# Designing a minibinder against RadC

The site on the Bacteroidota DNA repair protein RadC posed a mixed chemical problem: its helices presented leucine, valine and isoleucine side chains among lysines, arginine and polar loops. A binder had to cover the greasy surface without stranding charged or hydrogen-bonding groups away from water.

Target sequence: MKPTKELHPLDISLCQEVHIHYKRLLYDETKKIRSSQSAQNIFRDFADADRLDYKEFFWVILLTNANQVIAISEISIGGTTGTLVNTKEIVQLALLTNTSGVIIAHNHPSGKLCASASDRKITYRIKKILSLLDIKLLDHIILTSESYTSFADEGWL

Starting binder, 83 residues: GPTLLERAAAARIYRGQNPENYQLGEVEQDGERAFYVAPKGTKPEDYEAAFEELIEFIMADPELAREYRQIVRALEREEAAAQ

Structure prediction before any mutation:
Amino acid sequence: MKPTKELHPLDISLCQEVHIHYKRLLYDETKKIRSSQSAQNIFRDFADADRLDYKEFFWVILLTNANQVIAISEISIGGTTGTLVNTKEIVQLALLTNTSGVIIAHNHPSGKLCASASDRKITYRIKKILSLLDIKLLDHIILTSESYTSFADEGWL
Amino acid sequence: GPTLLERAAAARIYRGQNPENYQLGEVEQDGERAFYVAPKGTKPEDYEAAFEELIEFIMADPELAREYRQIVRALEREEAAAQ
């Protein structure tokens, strides 16, 4: 059994110690994001489908400068609506994995596909913080159990 | 020790200075976790010393020191505005 081509894998225990659930997607071919649909498929495959109608989650996909997936992780959220996103986790994970681009996602348990004012505010804040670190926010996916909306497709970025 | 924002600013400067020879590492210290910029292959017990050398390098160059401080201030403003 032979390692193929070498990214140094980050040990998942590092992510767990900072309350980040890090999972590296390893394939014979590296997954590449080509569209909002490919991004939402990756989030949906990672997500706990049984809980999408029950609870809010926030996730991040970390990407190389060629839009190849480095990792996907759940991000801590708080507050009464679950919208207080721990942006420090996003920054730490992106820097630890030497990320060039980021896609974020969250779900609406209600099934509504429209972006709230708070969704737009957190998207702008994350975009601004990442840009100060020379990292691009490429999209924000709103996921429901049956469908999705992409900020990039809608022109909201 | 350095804040997350100071480490982020140092990491951004490191990437701009040809980052091929450096990496980010993480250590645990008395129940706290911190990440550091260090040369590739640095063992966890040496991360703090390696990071101190990077900071000394940044501070010894007036243009890098200015950039570092500007990035830290900008990140602090964004974090404060979100509160």

All structures and binding effects described here were inferred by computation, and none was observed experimentally. Each variant was made from the parent sequence, meaning the best design up to that point, and replacements always refer to the binder.

## 1. E67->Q

Replacing E67 with glutamine in helix 3 gave a large predicted loss. The glutamate had no stable contact with RadC, yet the variant could not be placed reliably on the target. The contacts did not explain this result, and the starting sequence remained the parent.

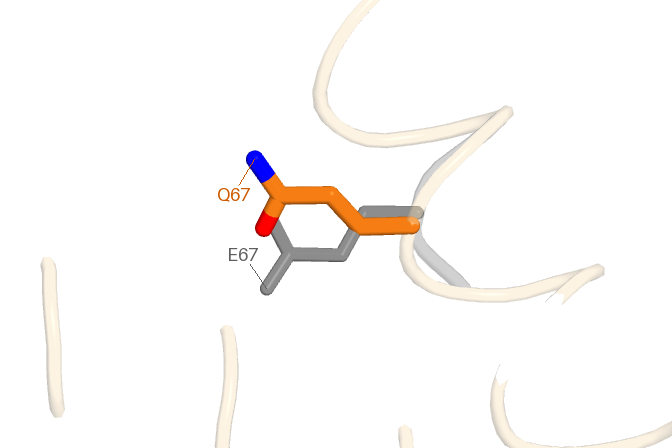
E67->Q overlaid on the parent pose, with the old side chain gray and the new one orange; target residues, otherwise blue, are too distant to appear. In every panel, a dashed line is a polar contact in that particular model; the text counts only contacts that most of the models share.

## 2. R15->S and A82->W

With R15->S in helix 1 and A82->W in the terminal loop, computed binding went down. Binder R15 had hydrogen-bonded to target N98 and the T99 backbone, while A82 had rested against target R125. The variant had no dependable binding geometry. Serine may have been too short, or tryptophan too bulky, and neither was kept.

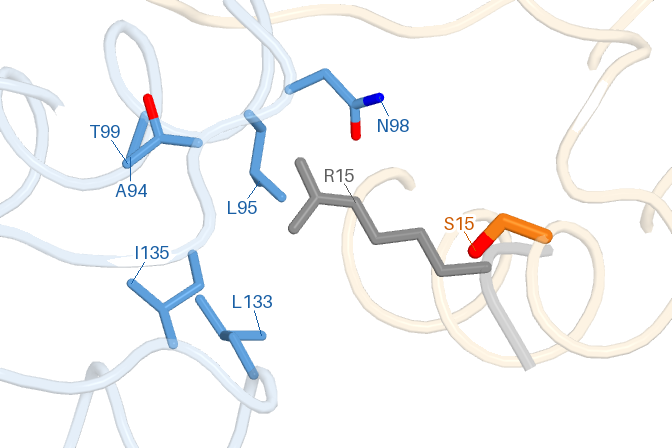
R15->S overlaid on the parent pose, near target L95, N98, T99 and L133.

## 3. L24->S and E79->M

Predicted affinity rose with L24->S in strand 1 and E79->M in helix 3. Binder L24 had lain against target L95 and L96, whereas the small serine hydrogen-bonded to their backbone. Binder M79 traded the glutamate's salt bridge to target K88 for packing against T87, K88 and I129, a surface plausibly suited to a flexible, nonpolar chain.

The binder also shifted, bringing its L4, Y22 and E78 against target V91, N98 and R125, respectively. Both replacements entered the parent sequence, though their contributions could not be separated.

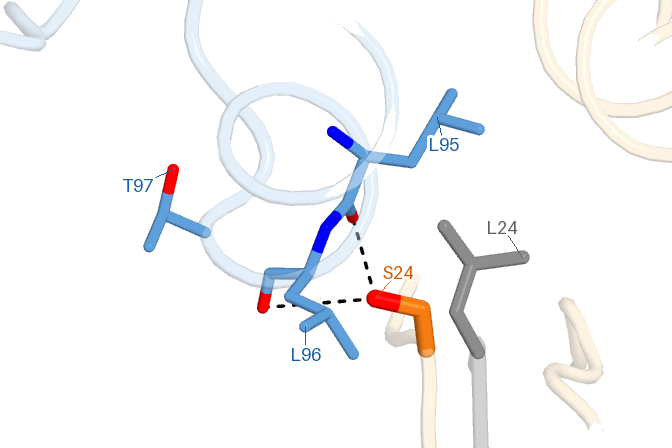
L24->S beside target L95, L96 and T97.

## 4. E26->T

The strand 1 replacement E26->T left computed binding essentially unchanged. Threonine settled against target L96, which the glutamate had only grazed, and binder S24 also gained packing there. Meanwhile, binder E78 lost its packing against target R125. These changes may have offset each other, and the parent sequence kept E26.

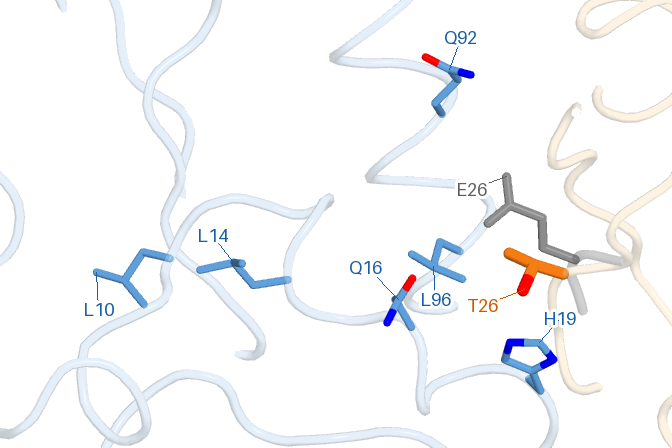
E26->T with target residues including L14, Q16, Q92 and L96.

## 5. E45->W and E78->D

Combining E45->W in helix 2 with E78->D in helix 3 made predicted affinity fall sharply. Binder E45 had no lasting target contact, but E78 had lain along target R125, K128 and I129, forming a salt bridge with R125. Aspartate keeps the charge with less reach, which might have mattered. However, the variant's placement was uncertain and the tryptophan could also have been responsible. Both were dropped.

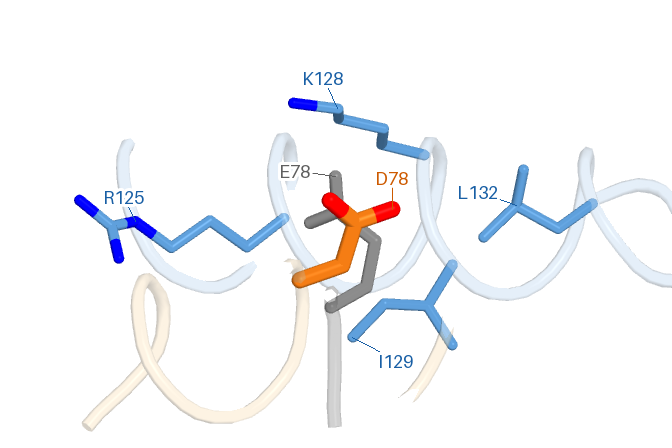
E78->D near target R125, K128, I129 and L132.

## 6. L4->F and A82->N

The modelled interface improved with L4->F in helix 1 and A82->N in the terminal loop. Phenylalanine met the same target residues as leucine (K88, V91 and Q92), perhaps covering them more fully with its ring. Asparagine turned a simple packing contact with target R125 into a hydrogen bond.

As the pose adjusted, binder A11 reached target L95, S24 packed against target L96, and E26 hydrogen-bonded to target Q92. Binder A8 drew away from target L133, and E78 lost its packing and salt bridge with target R125. Both replacements were carried forward.

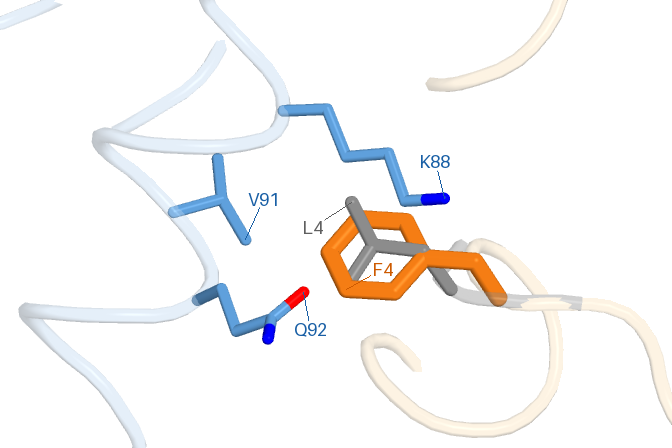
L4->F beside target K88, V91 and Q92, with the old binder overlaid on the new pose.

## 7. I71->T and L75->R

A large predicted loss followed I71->T and L75->R, both in helix 3. Binder L75 had covered target L132 and L133, while I71 had only brushed target L132. No reliable complex emerged. Placing a charge against those leucines was a plausible cause, although threonine also removed nonpolar surface nearby. The parent sequence stayed as it was.

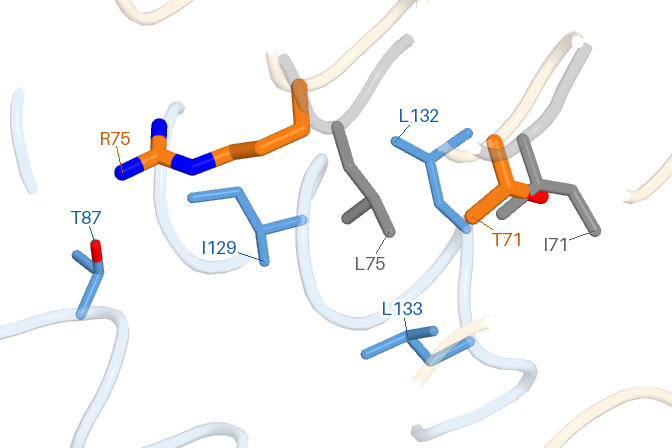
L75->R and I71->T overlaid on the parent pose, near target T87, I129, L132 and L133.

## 8. R15->M and E78->W

Computed binding dropped steeply with R15->M in helix 1 and E78->W in helix 3. Methionine touched target L95 but gave up arginine's hydrogen bonds to target N98 and T99. Tryptophan spread across target T87, R125, K128 and I129 and hydrogen-bonded to the R125 backbone, at the cost of the K128 salt bridge.

In the shifted pose, binder R12 gained a salt bridge to target D134, while binder A11 and M79 lost their packing against target L95 and T87, respectively. The added contacts apparently could not make up for those lost, and the pair was discarded.

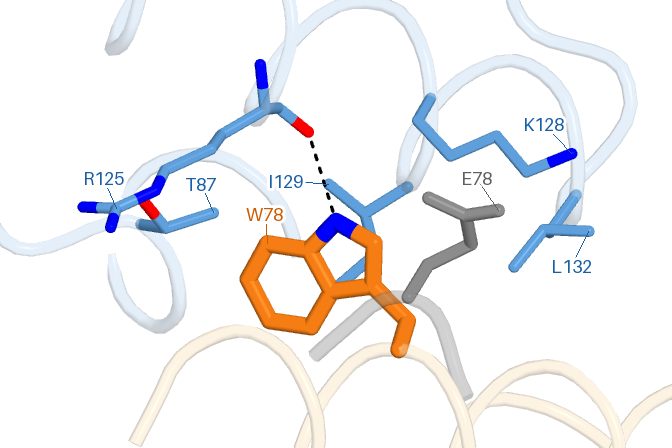
E78->W among target T87, R125, K128, I129 and L132, with the old binder overlaid on the new pose.

## 9. E26->T

Made in the parent sequence that now carried F4 and N82, E26->T produced a predicted gain and was kept. The glutamate had hydrogen-bonded to target Q92 and leaned on L96, whereas threonine only skimmed target I12 and L96 in a shifted pose.

These sparser contacts did not explain the gain, although threonine's general preference for strands may have helped. The same replacement had been neutral in variant 4, so its effect appeared to depend on the surrounding sequence.

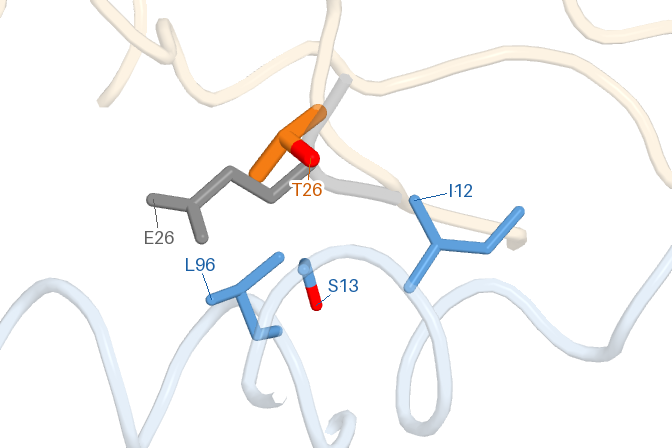
E26->T near target I12, S13 and L96, with the old binder overlaid on the new pose.

## 10. F4->L and E78->Q

The modelled interface deteriorated greatly with F4->L in helix 1 and E78->Q in helix 3. Leucine retained target K88 and Q92 but no longer reached V91. Glutamine stayed against target K128 and I129 but, being neutral, could not form the salt bridge. Binder A11 also lost its contact with target L95. New contacts from binder A8 to target L133 and from N82 to the target V85 backbone did not compensate, and neither replacement was retained.

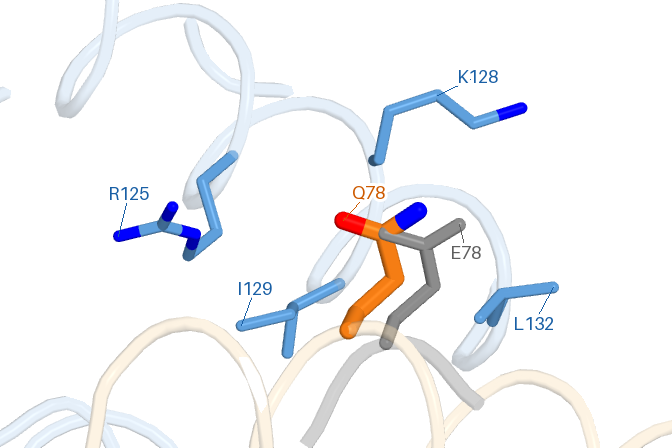
E78->Q beside target R125, K128, I129 and L132.

## 11. F4->L and A8->L

Pairing F4->L with A8->L in helix 1 brought a large predicted loss. Binder position 4 again let go of target V91, while L8 pressed against target V91 and L95, which alanine had scarcely reached. The pose moved, adding a hydrogen bond from binder R15 to target S100 but separating A11 from target L95 and M79 from target T87. Extra bulk one turn along the helix seemed no substitute for the ring, so the parent sequence was unchanged.

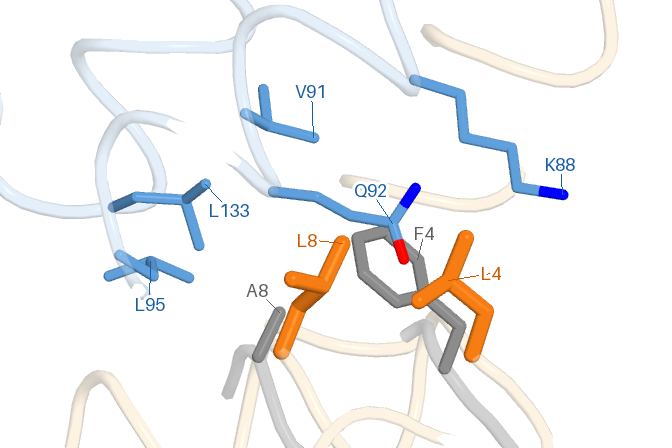
F4->L and A8->L with target K88, V91, Q92, L95 and L133.

## 12. A11->S and R33->G

Predicted affinity fell heavily with A11->S in helix 1 and R33->G in strand 2. Serine loosened alanine's contact with target L95, and glycine removed a marginal contact with target C15. As the binder shifted, its Y22 exchanged a hydrogen bond to the target L95 backbone for one to N98. A hydroxyl may have suited the leucine surface poorly, or glycine may have destabilized the strand. Neither was adopted.

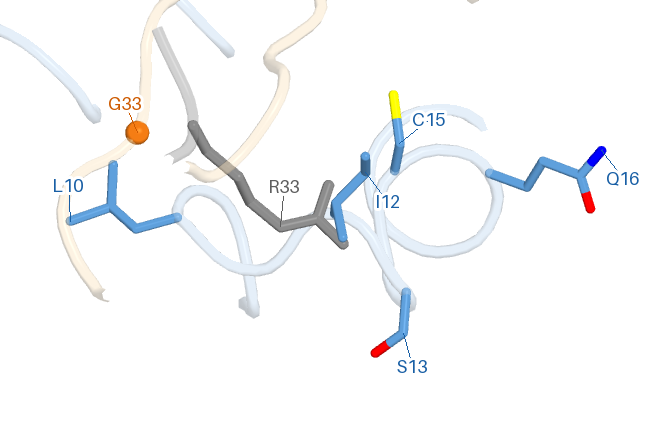
R33->G near target L10, I12, S13, C15 and Q16.

## 13. F35->K and E78->Y

F35->K in strand 2 and E78->Y in helix 3 sent computed binding far down. Binder F35 had covered target Q92, L95 and L96, a largely nonpolar patch that would probably accommodate lysine poorly. Tyrosine removed the charge that had paired with target K128. With no trustworthy pose for this discarded variant, both explanations remained tentative.

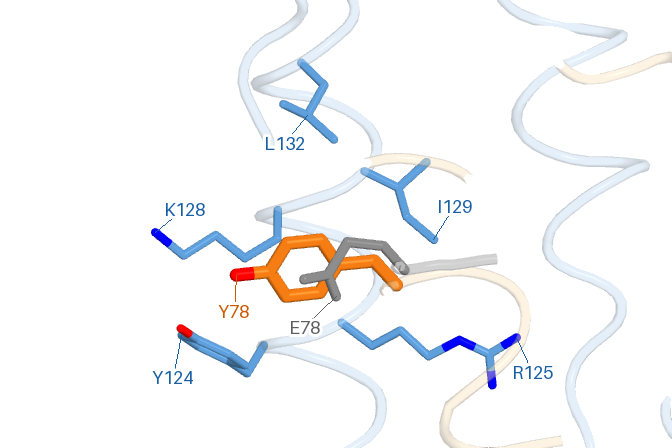
E78->Y among target Y124, R125, K128, I129 and L132.

## 14. L75->I and E78->A

The helix 3 replacements L75->I and E78->A caused a large predicted loss. Isoleucine preserved the contacts with target L132 and L133. Alanine still touched target I129 but lost both the packing and the salt bridge at K128, and neighboring binder M79 came away from target T87 and K88. This pointed toward position 78 without clearing the isoleucine, and both were left out.

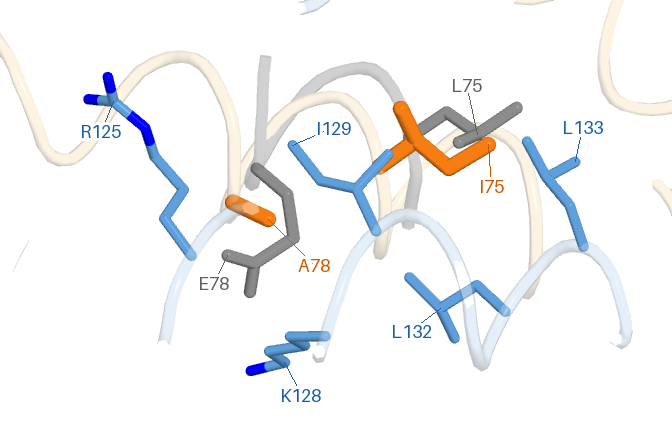
E78->A and L75->I beside target R125, K128, I129, L132 and L133.

## 15. Y22->P and F35->D

With Y22->P in strand 1 and F35->D in strand 2, the modelled interface deteriorated severely. Binder Y22 had hydrogen-bonded to the target L95 backbone and rested on N98, while F35 had covered target Q92, L95 and L96. The variant could not be positioned with confidence and was set aside. Proline could have disrupted the sheet, and aspartate would have faced leucines with a negative charge.

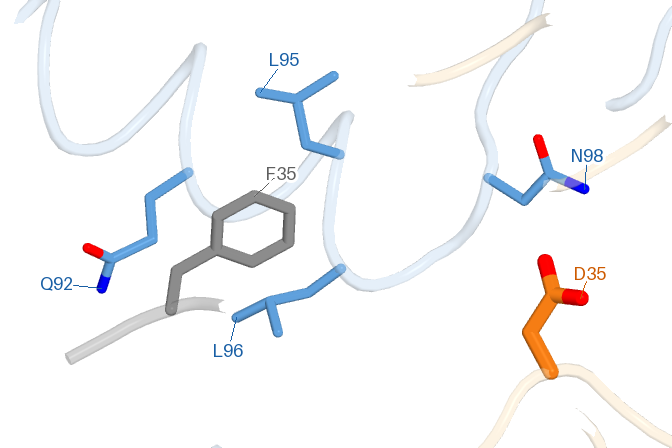
F35->D overlaid on the parent pose, near target Q92, L95, L96 and N98.

## 16. R12->Y and E78->L

Predicted affinity fell a long way after R12->Y in helix 1 and E78->L in helix 3. Binder R12 had lain against target L133 and D134, and E78 against target K128 and I129. Each replacement removed a charge beside an oppositely charged target residue, which may have mattered, but the new geometry was too uncertain to interpret. The parent sequence stood.

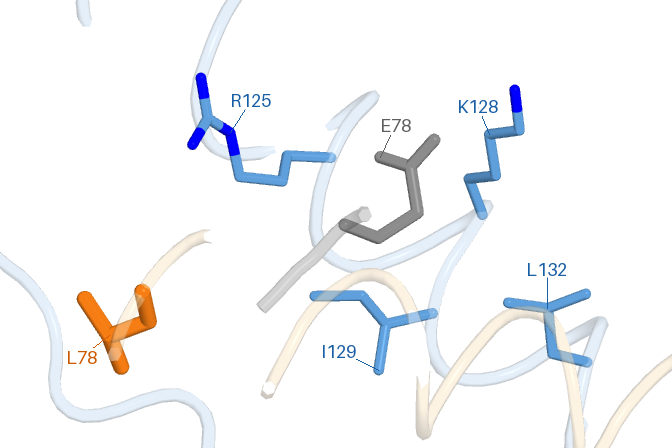
E78->L overlaid on the parent pose, near target R125, K128, I129 and L132.

## 17. R15->I and A74->G

R15->I in helix 1 and A74->G in helix 3 gave a predicted loss. Arginine had hydrogen-bonded to target N98 and the backbone of T99, L133 and D134, whereas isoleucine only grazed target L95 and N98. Glycine weakened the contact with target L132 and may have loosened the helix. The pose also shifted, taking binder A11 off target L95 and L75 off target L133. Neither replacement was carried forward.

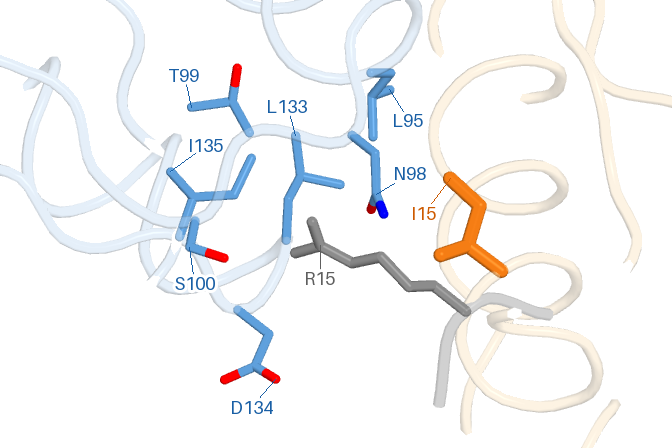
R15->I with target residues including L95, N98, T99, L133 and D134.

## What the predictions favor for RadC

The best design was variant 9, which carried L4->F, L24->S, E26->T, E79->M and A82->N. It showed a large predicted gain over the start, and its interface was modelled with confidence.

Final sequence: GPTFLERAAAARIYRGQNPENYQSGTVEQDGERAFYVAPKGTKPEDYEAAFEELIEFIMADPELAREYRQIVRALEREMAANQ

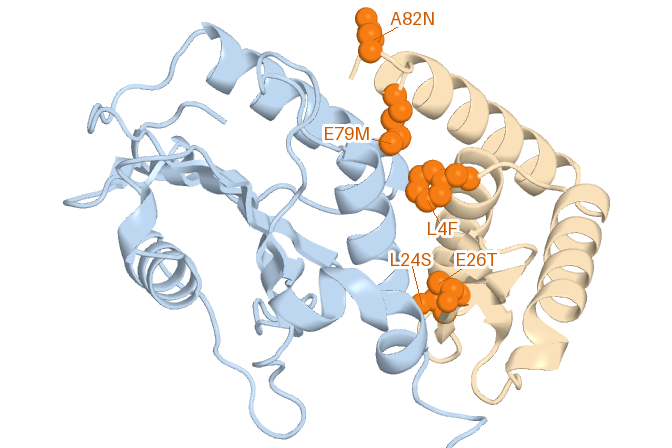
The final complex, with the target pale blue, the binder pale orange and side chains that differ from the start as orange spheres.

The predictions favored nonpolar cover for the target's helices. Aromatic binder residues F4 and F35 lay over target V91 and the L95/L96 patch, respectively, with small A11 beside target L95. Binder A74 and L75 covered the target L132/L133 patch, and flexible M79 reached target T87, K88 and I129.

Around that core, the favored side chains were polar: a long hydrogen-bond donor at binder R15 for the target's loops, R12 beside target D134, Y22 and S24 for the target backbone around L95, and glutamate at position 78 opposite target K128. Every variant that replaced E78 or R15 lost predicted affinity, although each also carried a second replacement.

The same caution applies to what the predictions disfavored: charges at binder positions 35 and 75, a return to leucine at 4, a shorter or uncharged residue at 78, and glycine or proline within helices and strands. Overall, the models preferred a binder that covered RadC's leucines closely while keeping its hydrogen bonds and salt bridge at the rim.